The target is metallothiol transferase FosB from Alphaproteobacteria.

Target sequence: MGAPGINGIVETAVYVDDFAIAHQFYGELMGLERVVEGARMWGYTVAPNQMLLIFKRGVSRSDVDSPYGMVPGHSTEGPSHFAFAIARSTLIDWREHLEDKGVEIRSEVRWPQGGISLFFDDPFGNVVELATPGLWPNYQD

Starting minibinder sequence: QLIPSTKKFKYKGLNVHAYVTEREDGSVVRVFAVLESPKGKVLQMNKRGESFEEVLEKGAKKLAQ

Predicted structure:
């Protein structure tokens, strides 16, 4: 008997050292809408059923009791990495937008399946990727 | 060991809000700087391996265009 189904990844999280700086990057530069503003975490909509969470580094290490139950602690060391999906048709606009905003593109990769990724840093050293279809077997046009 | 700092000040009439990451010897690893002109025009600079002064000069020049 196999595992019950999973329908997707509803959130990913990165750790940041300054929420105002993180918002200038993720909210203003990347254009994400902030819909959660907590003491330890801010949440941004990315797409239907998809959230990016930014956590203040170091403050979520311990389990937290809440009225709704216990939320386990979590943390990371060093930079992390994640990717946003973008339409192929917006690739040129994204490249121009990053250049116009003074963001250094660290790498542009053309994958064997035809997809293209743009890699750059957030302010805290996390590696952000914008990827078109053609990256993974299940991420195609 | 990396040493981050947040900086806020005026530079050539621009409001600057930056997050700068340096090594212990003072060399710069990364600079993220938000530059805002008196007219409200905003530019973010996100550069690796450049001095903070170099990033500010580049950003001020670009924002003036």
């Amino acid at each position: 008997m196999g595992a019950p189904g999973i329908n997707g990844i509803v959130e990913t999280a990165v750790y940041v050292d300054d929420f105002a700086i993180a918002h200038q990057f993720y909210g203003e530069l990347m254009g994400l809408e902030r819909v959660v503003e907590g003491a330890r975490m801010w949440g941004y909509t990315v797409a239907p059923n998809q959230m990016l969470l930014i956590f203040k580094r170091g403050v979520s290490r311990s389990d937290v009791d809440s009225p709704y139950g216990m939320v386990p602690g979590h943390s990371t060391e060093g930079p992390s990495h994640f990717a946003f999906a973008i339409a192929r048709s917006t690739l040129i606009d994204w490249r121009e937008h990053l250049e116009d905003k003074g963001v250094e593109i660290r790498s542009e990769v053309r994958w064997p399946q035809g997809g293209i990724s743009l890699f750059f840093d957030d302010p805290f050293g996390n590696v952000v990727e914008l990827a078109t279809p053609g990256l993974w077997p299940n991420y195609q046009d | 060991q990396l040493i981050p700092s947040t900086k806020k000040f005026k530079y050539k009439g621009l409001n600057v809000h930056a997050y700068v990451t340096e090594r212990e010897d003072g060399s710069v690893v990364r600079v993220f700087a938000v530059l805002e002109s008196p007219k409200g025009k905003v530019l973010q600079m996100n550069k690796r391996g450049e001095s903070f002064e170099e990033v500010l000069e580049k950003g001020a020049k670009k924002l003036a265009q």

All structures here are computed rather than measured, as is every verdict on whether a substitution strengthens, weakens or preserves binding.

## Trial 1

With R30E, F32K and K47M, the binder ranks far lower than the starting design. Originally, R30 on strand 3 forms a salt bridge with target D121, nearby F32 rests against target I21, Q24, F25 and P123, and K47 on strand 4 touches target G102. The variant cannot be placed reliably. Plausibly, glutamate repels D121 and lysine suits the largely nonpolar patch poorly.

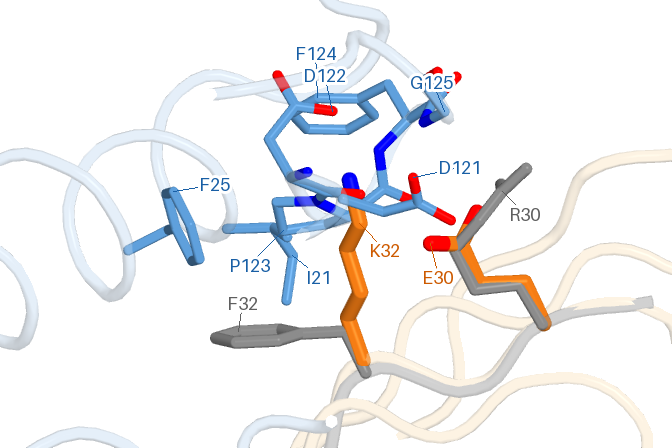
F32K and R30E overlaid on the earlier pose near target I21, F25 and D121, with old side chains gray, new ones orange and target residues blue. These views use one predicted model apiece and draw its polar contacts as dashes; the text goes by what most predictions agree on, which may be fewer bonds.

## Trial 2

R30A, R48H and K62S are predicted to be very damaging. In the starting design, both R30 and strand 4's R48 pair with target D121, while K62 on the helix hydrogen-bonds to target E99's backbone. No dependable pose emerges, but losing both salt bridges is a likely contributor.

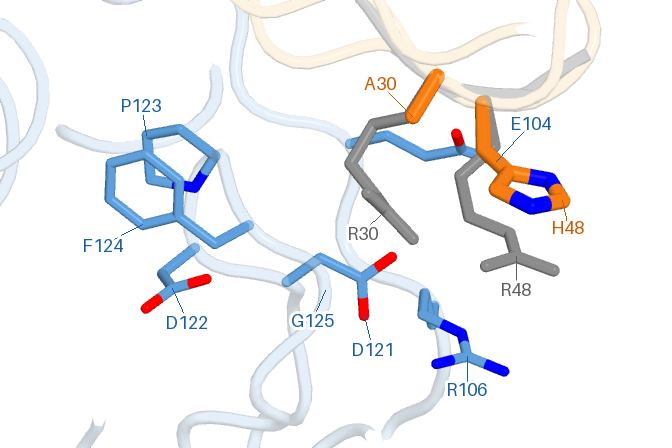
R48H and R30A overlaid on the earlier pose near target E104, R106 and D121.

## Trial 3

F32W and Q44Y come out far behind in the prediction. Q44, on strand 4, originally lies against target L29. Tryptophan may be too bulky for phenylalanine's site, but the new contacts are uncertain and neither substitution can be blamed alone.

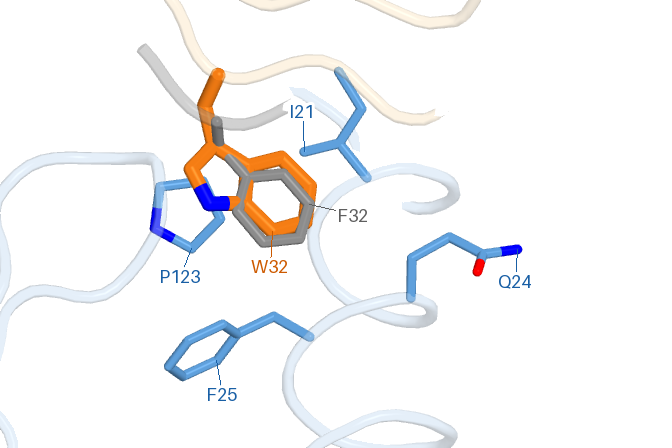
F32W beside target I21, Q24, F25 and P123.

## Trial 4

Q44F alone greatly increases predicted affinity and becomes the current lead. Where glutamine met target L29, phenylalanine lies against target K101, whose long hydrocarbon stem can support a ring. Binder L43 now reaches target L29, M45 meets target F25, and K41 hydrogen-bonds to target Q24. The gain may reflect better nonpolar packing along strand 4.

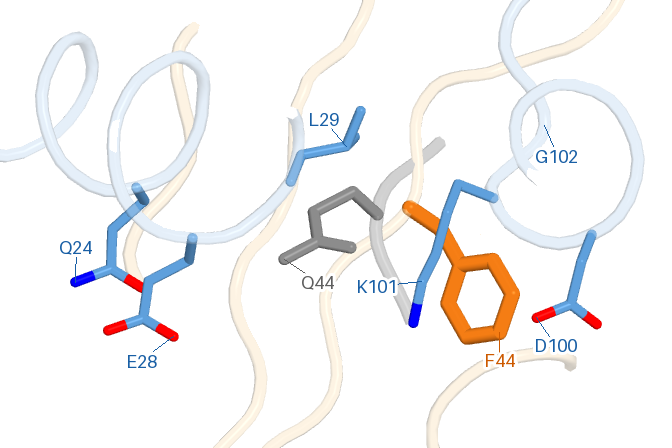
Q44F among target Q24, L29 and K101.

## Trial 5

F32I with V34Y, both on strand 3, ranks far below the current lead. I32 keeps target F25 and P123 but loses I21 and Q24. Y34 touches target Q24 as valine did, and binder K41 loses its hydrogen bond there. Reduced coverage of the target helix may explain the drop.

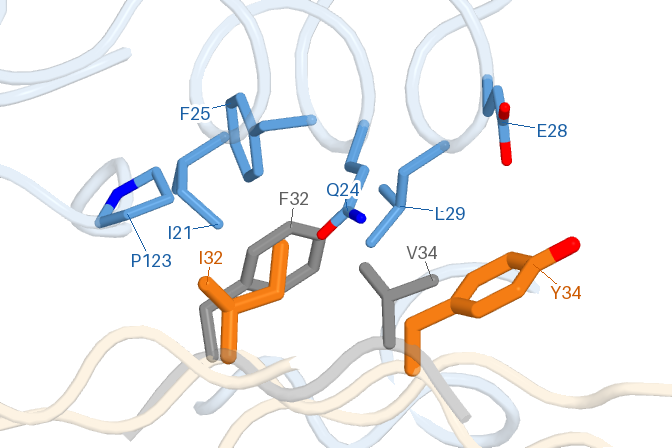
F32I and V34Y facing target I21, Q24, F25 and P123.

## Trial 6

The variant with V34N, K47V and K58T is predicted to bind better, and all three carry forward. N34 adds a hydrogen bond to target Q24, as does binder H17, while F44 gains packing there. V47 gives up a salt bridge to target E99, and helix position 58 has little contact before or after. Satisfying Q24's amide may outweigh the losses, which include some strand 4 packing.

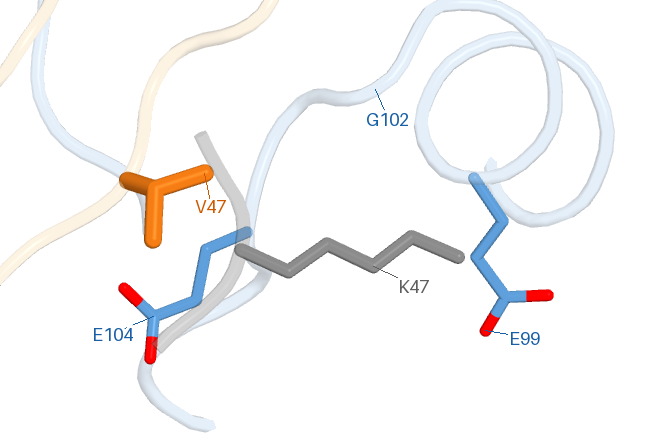
K47V near target E99, G102 and E104.

## Trial 7

N46L sharply decreases predicted affinity. On strand 4, N46 pairs backbone to backbone with target G102 and E104, and also hydrogen-bonds to the backbone of target D121 and D122. Leucine keeps the pairing and adds packing against target F25, but loses the latter bonds; binder N34, V42 and F44 lose hydrogen bonds too. Extra nonpolar contact apparently cannot replace this network.

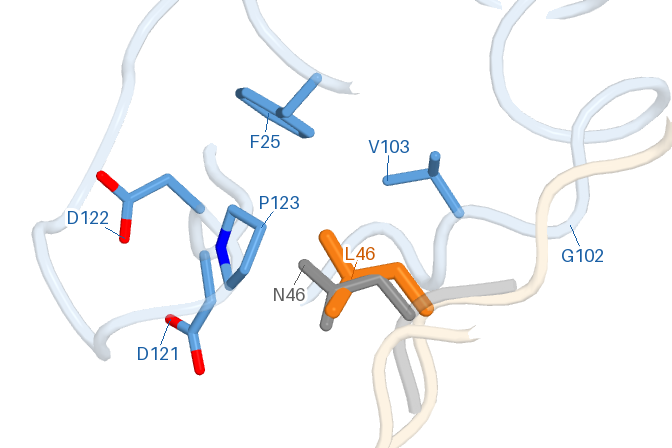
N46L among target F25, V103, D121 and D122.

## Trial 8

R30N, F32H and M45V together rank far lower. In the current lead, M45 on strand 4 makes a backbone hydrogen bond with target K101. The variant's placement is unresolved, but asparagine lacks the charge that pairs with target D121, and histidine brings polarity to phenylalanine's greasy patch.

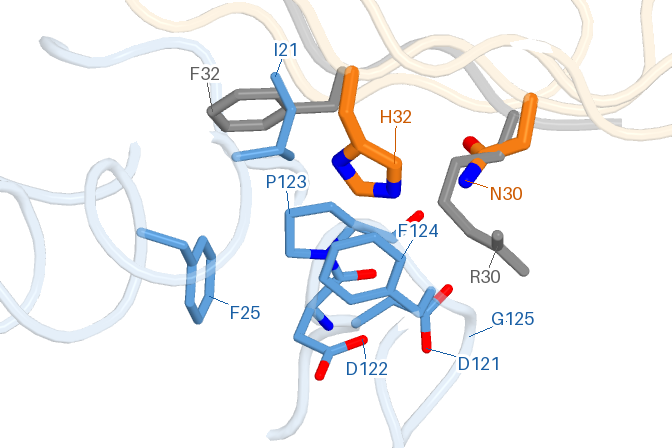
F32H and R30N near target I21, F25, D121 and P123.

## Trial 9

Combining Y19V, N46L and V47Y is predicted to be highly damaging. Y19, on strand 2, normally hydrogen-bonds to target D17 and covers target I21, P123 and F124, a reach valine lacks. No trustworthy pose is available, and N46L, already harmful alone, could account for the result.

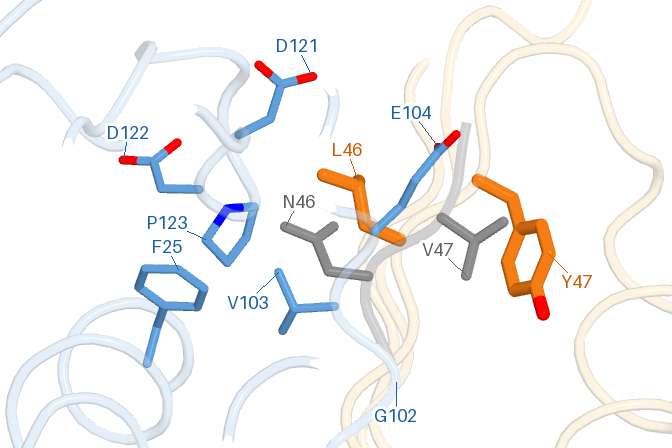
N46L and V47Y near target G102, E104 and D121.

## Trial 10

F32Y with F44N is predicted to be tolerated, ranking about level, so the current lead stays. Y32 keeps target I21 and P123, loses F25, and hydrogen-bonds to Q24 in place of binder N34. N44 packs less widely than phenylalanine but bonds to target Q24's backbone. New polar contacts may offset lost packing.

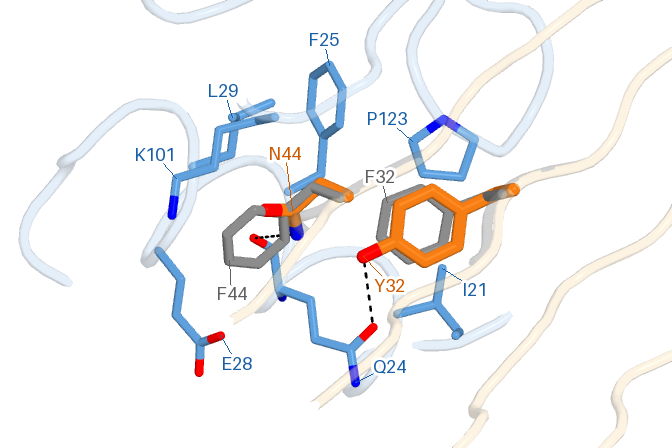
F44N and F32Y around target I21, Q24, L29 and K101.

## Trial 11

F32Q, N34T and V47N come out behind in the prediction. Q32 hydrogen-bonds to target Q24 and the I21 backbone, T34 keeps a bond to Q24, and N47 adds one to target E104. Yet of phenylalanine's packing partners, only target P123 remains. The added bonds may not repay losing the ring.

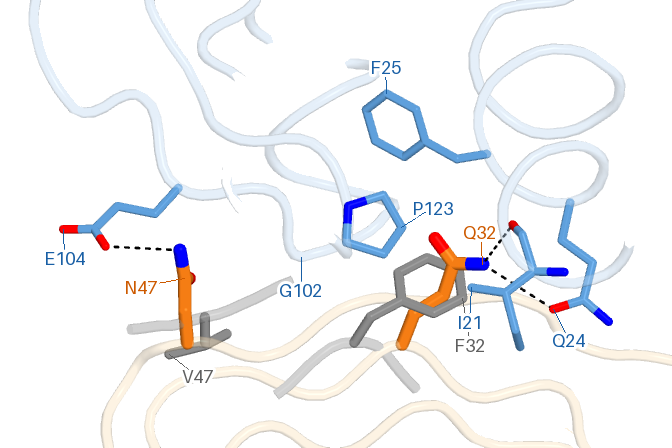
F32Q and V47N with target I21, Q24, E104 and P123.

## Trial 12

Predicted affinity falls steeply with L43E and F44L. In the current lead, both strand 4 residues touch target K101, and F44 also spans target Q24, E28 and L29. The variant has no reliable pose to explain this, though added negative charge may be unwelcome on this acidic surface.

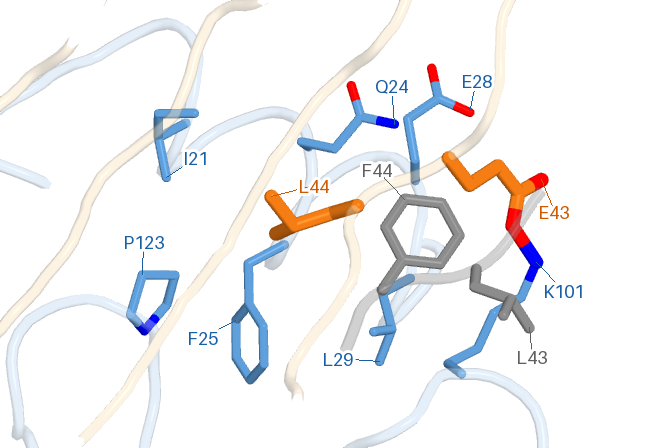
F44L and L43E near target E28, L29 and K101.

## Trial 13

N34K and L43Q rank higher, giving a new current lead. K34 trades a hydrogen bond to target Q24 for a salt bridge with E28, one helical turn along. Q43 exchanges packing against target K101 for a hydrogen bond to target D100's backbone. These gains seem to outweigh lost backbone bonds to K101, although neither substitution is tested alone.

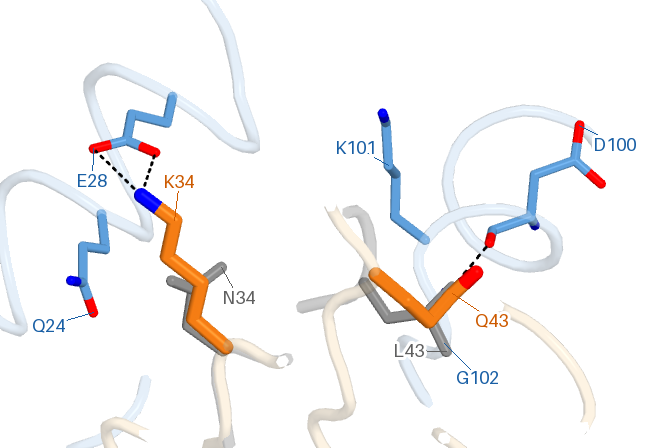
N34K and L43Q beside target Q24, E28, D100 and K101.

## Trial 14

With H17N, F32Y and N46Q, the design is predicted to bind worse. On strand 2, H17 contacts target I21 and Q24, which N17 scarcely reaches. Y32 again loses target F25 while bonding to Q24. Q46 loses the bond to target D121's backbone, suggesting that the amide's exact reach matters.

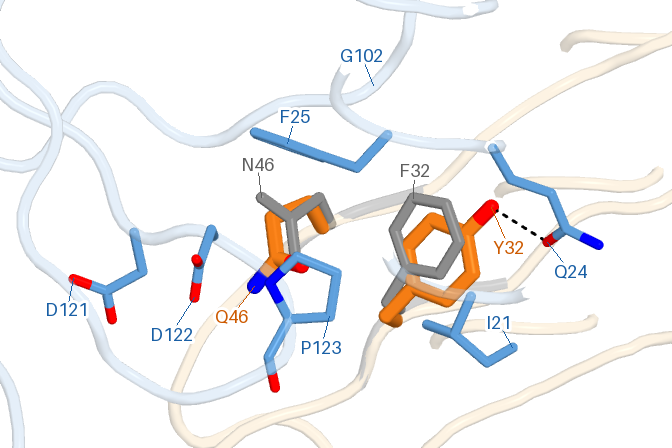
N46Q and F32Y among target Q24, F25 and D121.

## Trial 15

T6V leaves predicted affinity essentially unchanged and is not kept. On strand 1, threonine's hydrogen bond to target D18 gives way to simple contact from the similarly sized valine, so that bond appears to contribute little.

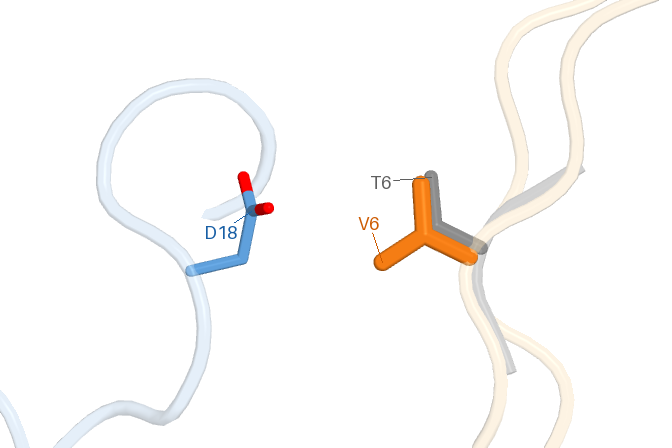
T6V next to target D18.

## Trial 16

H17F, F32Q and K34R fall far behind in the prediction. Phenylalanine cannot reproduce H17's hydrogen bond to target Q24, and glutamine removes the ring at binder position 32. Arginine could in principle still pair with target E28, but the modelled complex is too uncertain to tell.

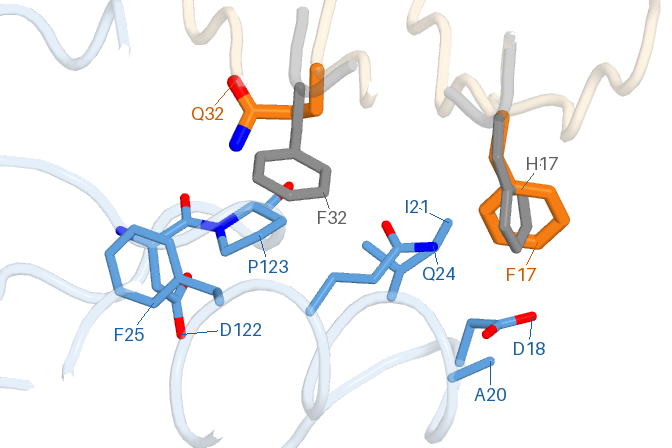
F32Q and H17F near target I21, Q24 and F25.

## Trial 17

F32V plus N46H ranks much lower. V32 retains only target P123, leaving the helix residues I21, Q24 and F25. H46 preserves asparagine's hydrogen bonds and packs more widely. The smaller side chain at position 32 is the likelier cause, though crowding by histidine remains possible.

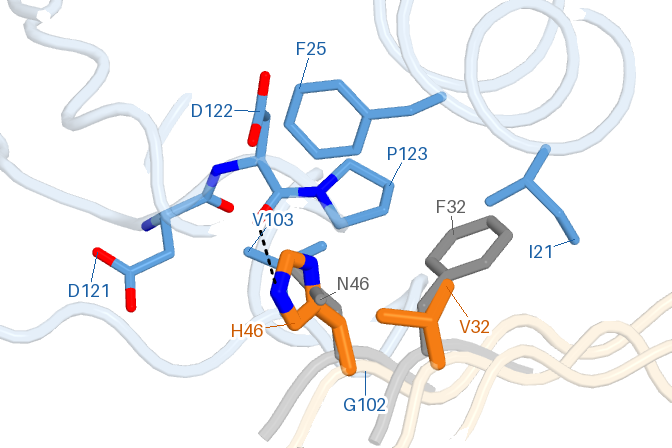
N46H and F32V among target I21, F25, D121 and P123.

## Trial 18

A18V, Y19T and R30Q greatly decrease predicted affinity. Position 18, on strand 2, only grazes target I21 either way. T19 loses tyrosine's bond to target D17 and nearly all its packing, while Q30 swaps the target D121 salt bridge for a bond to D122's backbone. Both losses probably contribute.

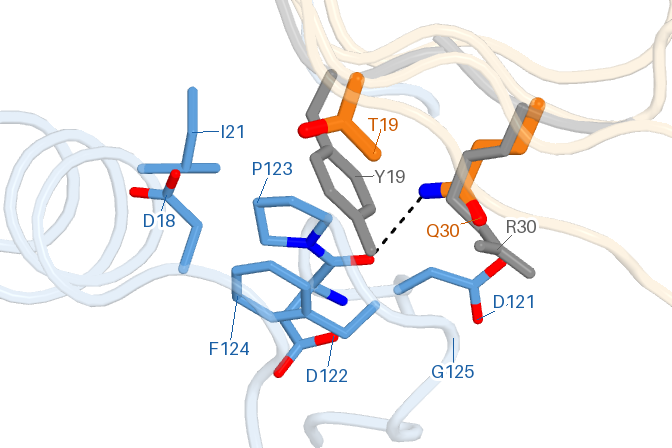
R30Q and Y19T near target I21, D121, P123 and F124.

## The final design

The best design is the one from trial 13. It carries V34K, L43Q, Q44F, K47V and K58T, ranks far above the start, and has a confidently predicted interface.

Final sequence: QLIPSTKKFKYKGLNVHAYVTEREDGSVVRVFAKLESPKGKVQFMNVRGESFEEVLETGAKKLAQ

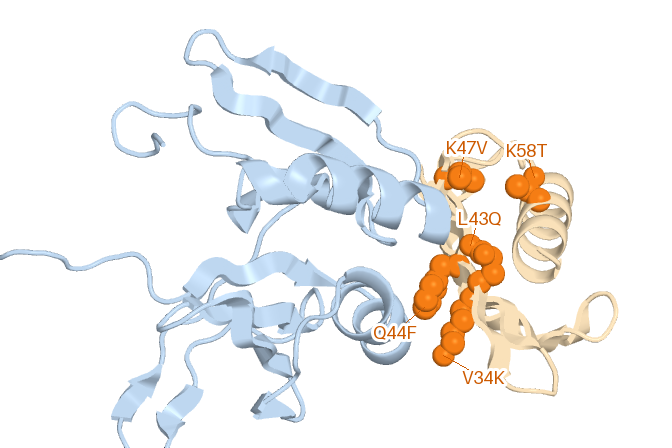
The final complex, with the target pale blue, the binder pale orange and side chains that differ from the start as orange spheres.

## What this target wants

The predictions favor aromatic rings at binder positions 19 and 32, covering the patch around target I21 and P123. Phenylalanine at 44, against target Q24, L29 and K101, gives the only gain isolated to one substitution, although asparagine there is tolerated alongside F32Y.

Around this packing, they favor well-placed polar groups: asparagine at 46 reaching target D121's backbone, arginine at 30 pairing with its carboxylate, and histidine at 17 bonding to target Q24. Lysine at 34 and glutamine at 43 jointly help, facing target E28 and D100. Position 6 accepts threonine or valine.

The clearest thing to avoid is leucine at 46. On the weaker evidence of combined substitutions, the predictions also disfavor shrinking Y19, removing R30's positive charge, and replacing F32 with any residue tried other than tyrosine.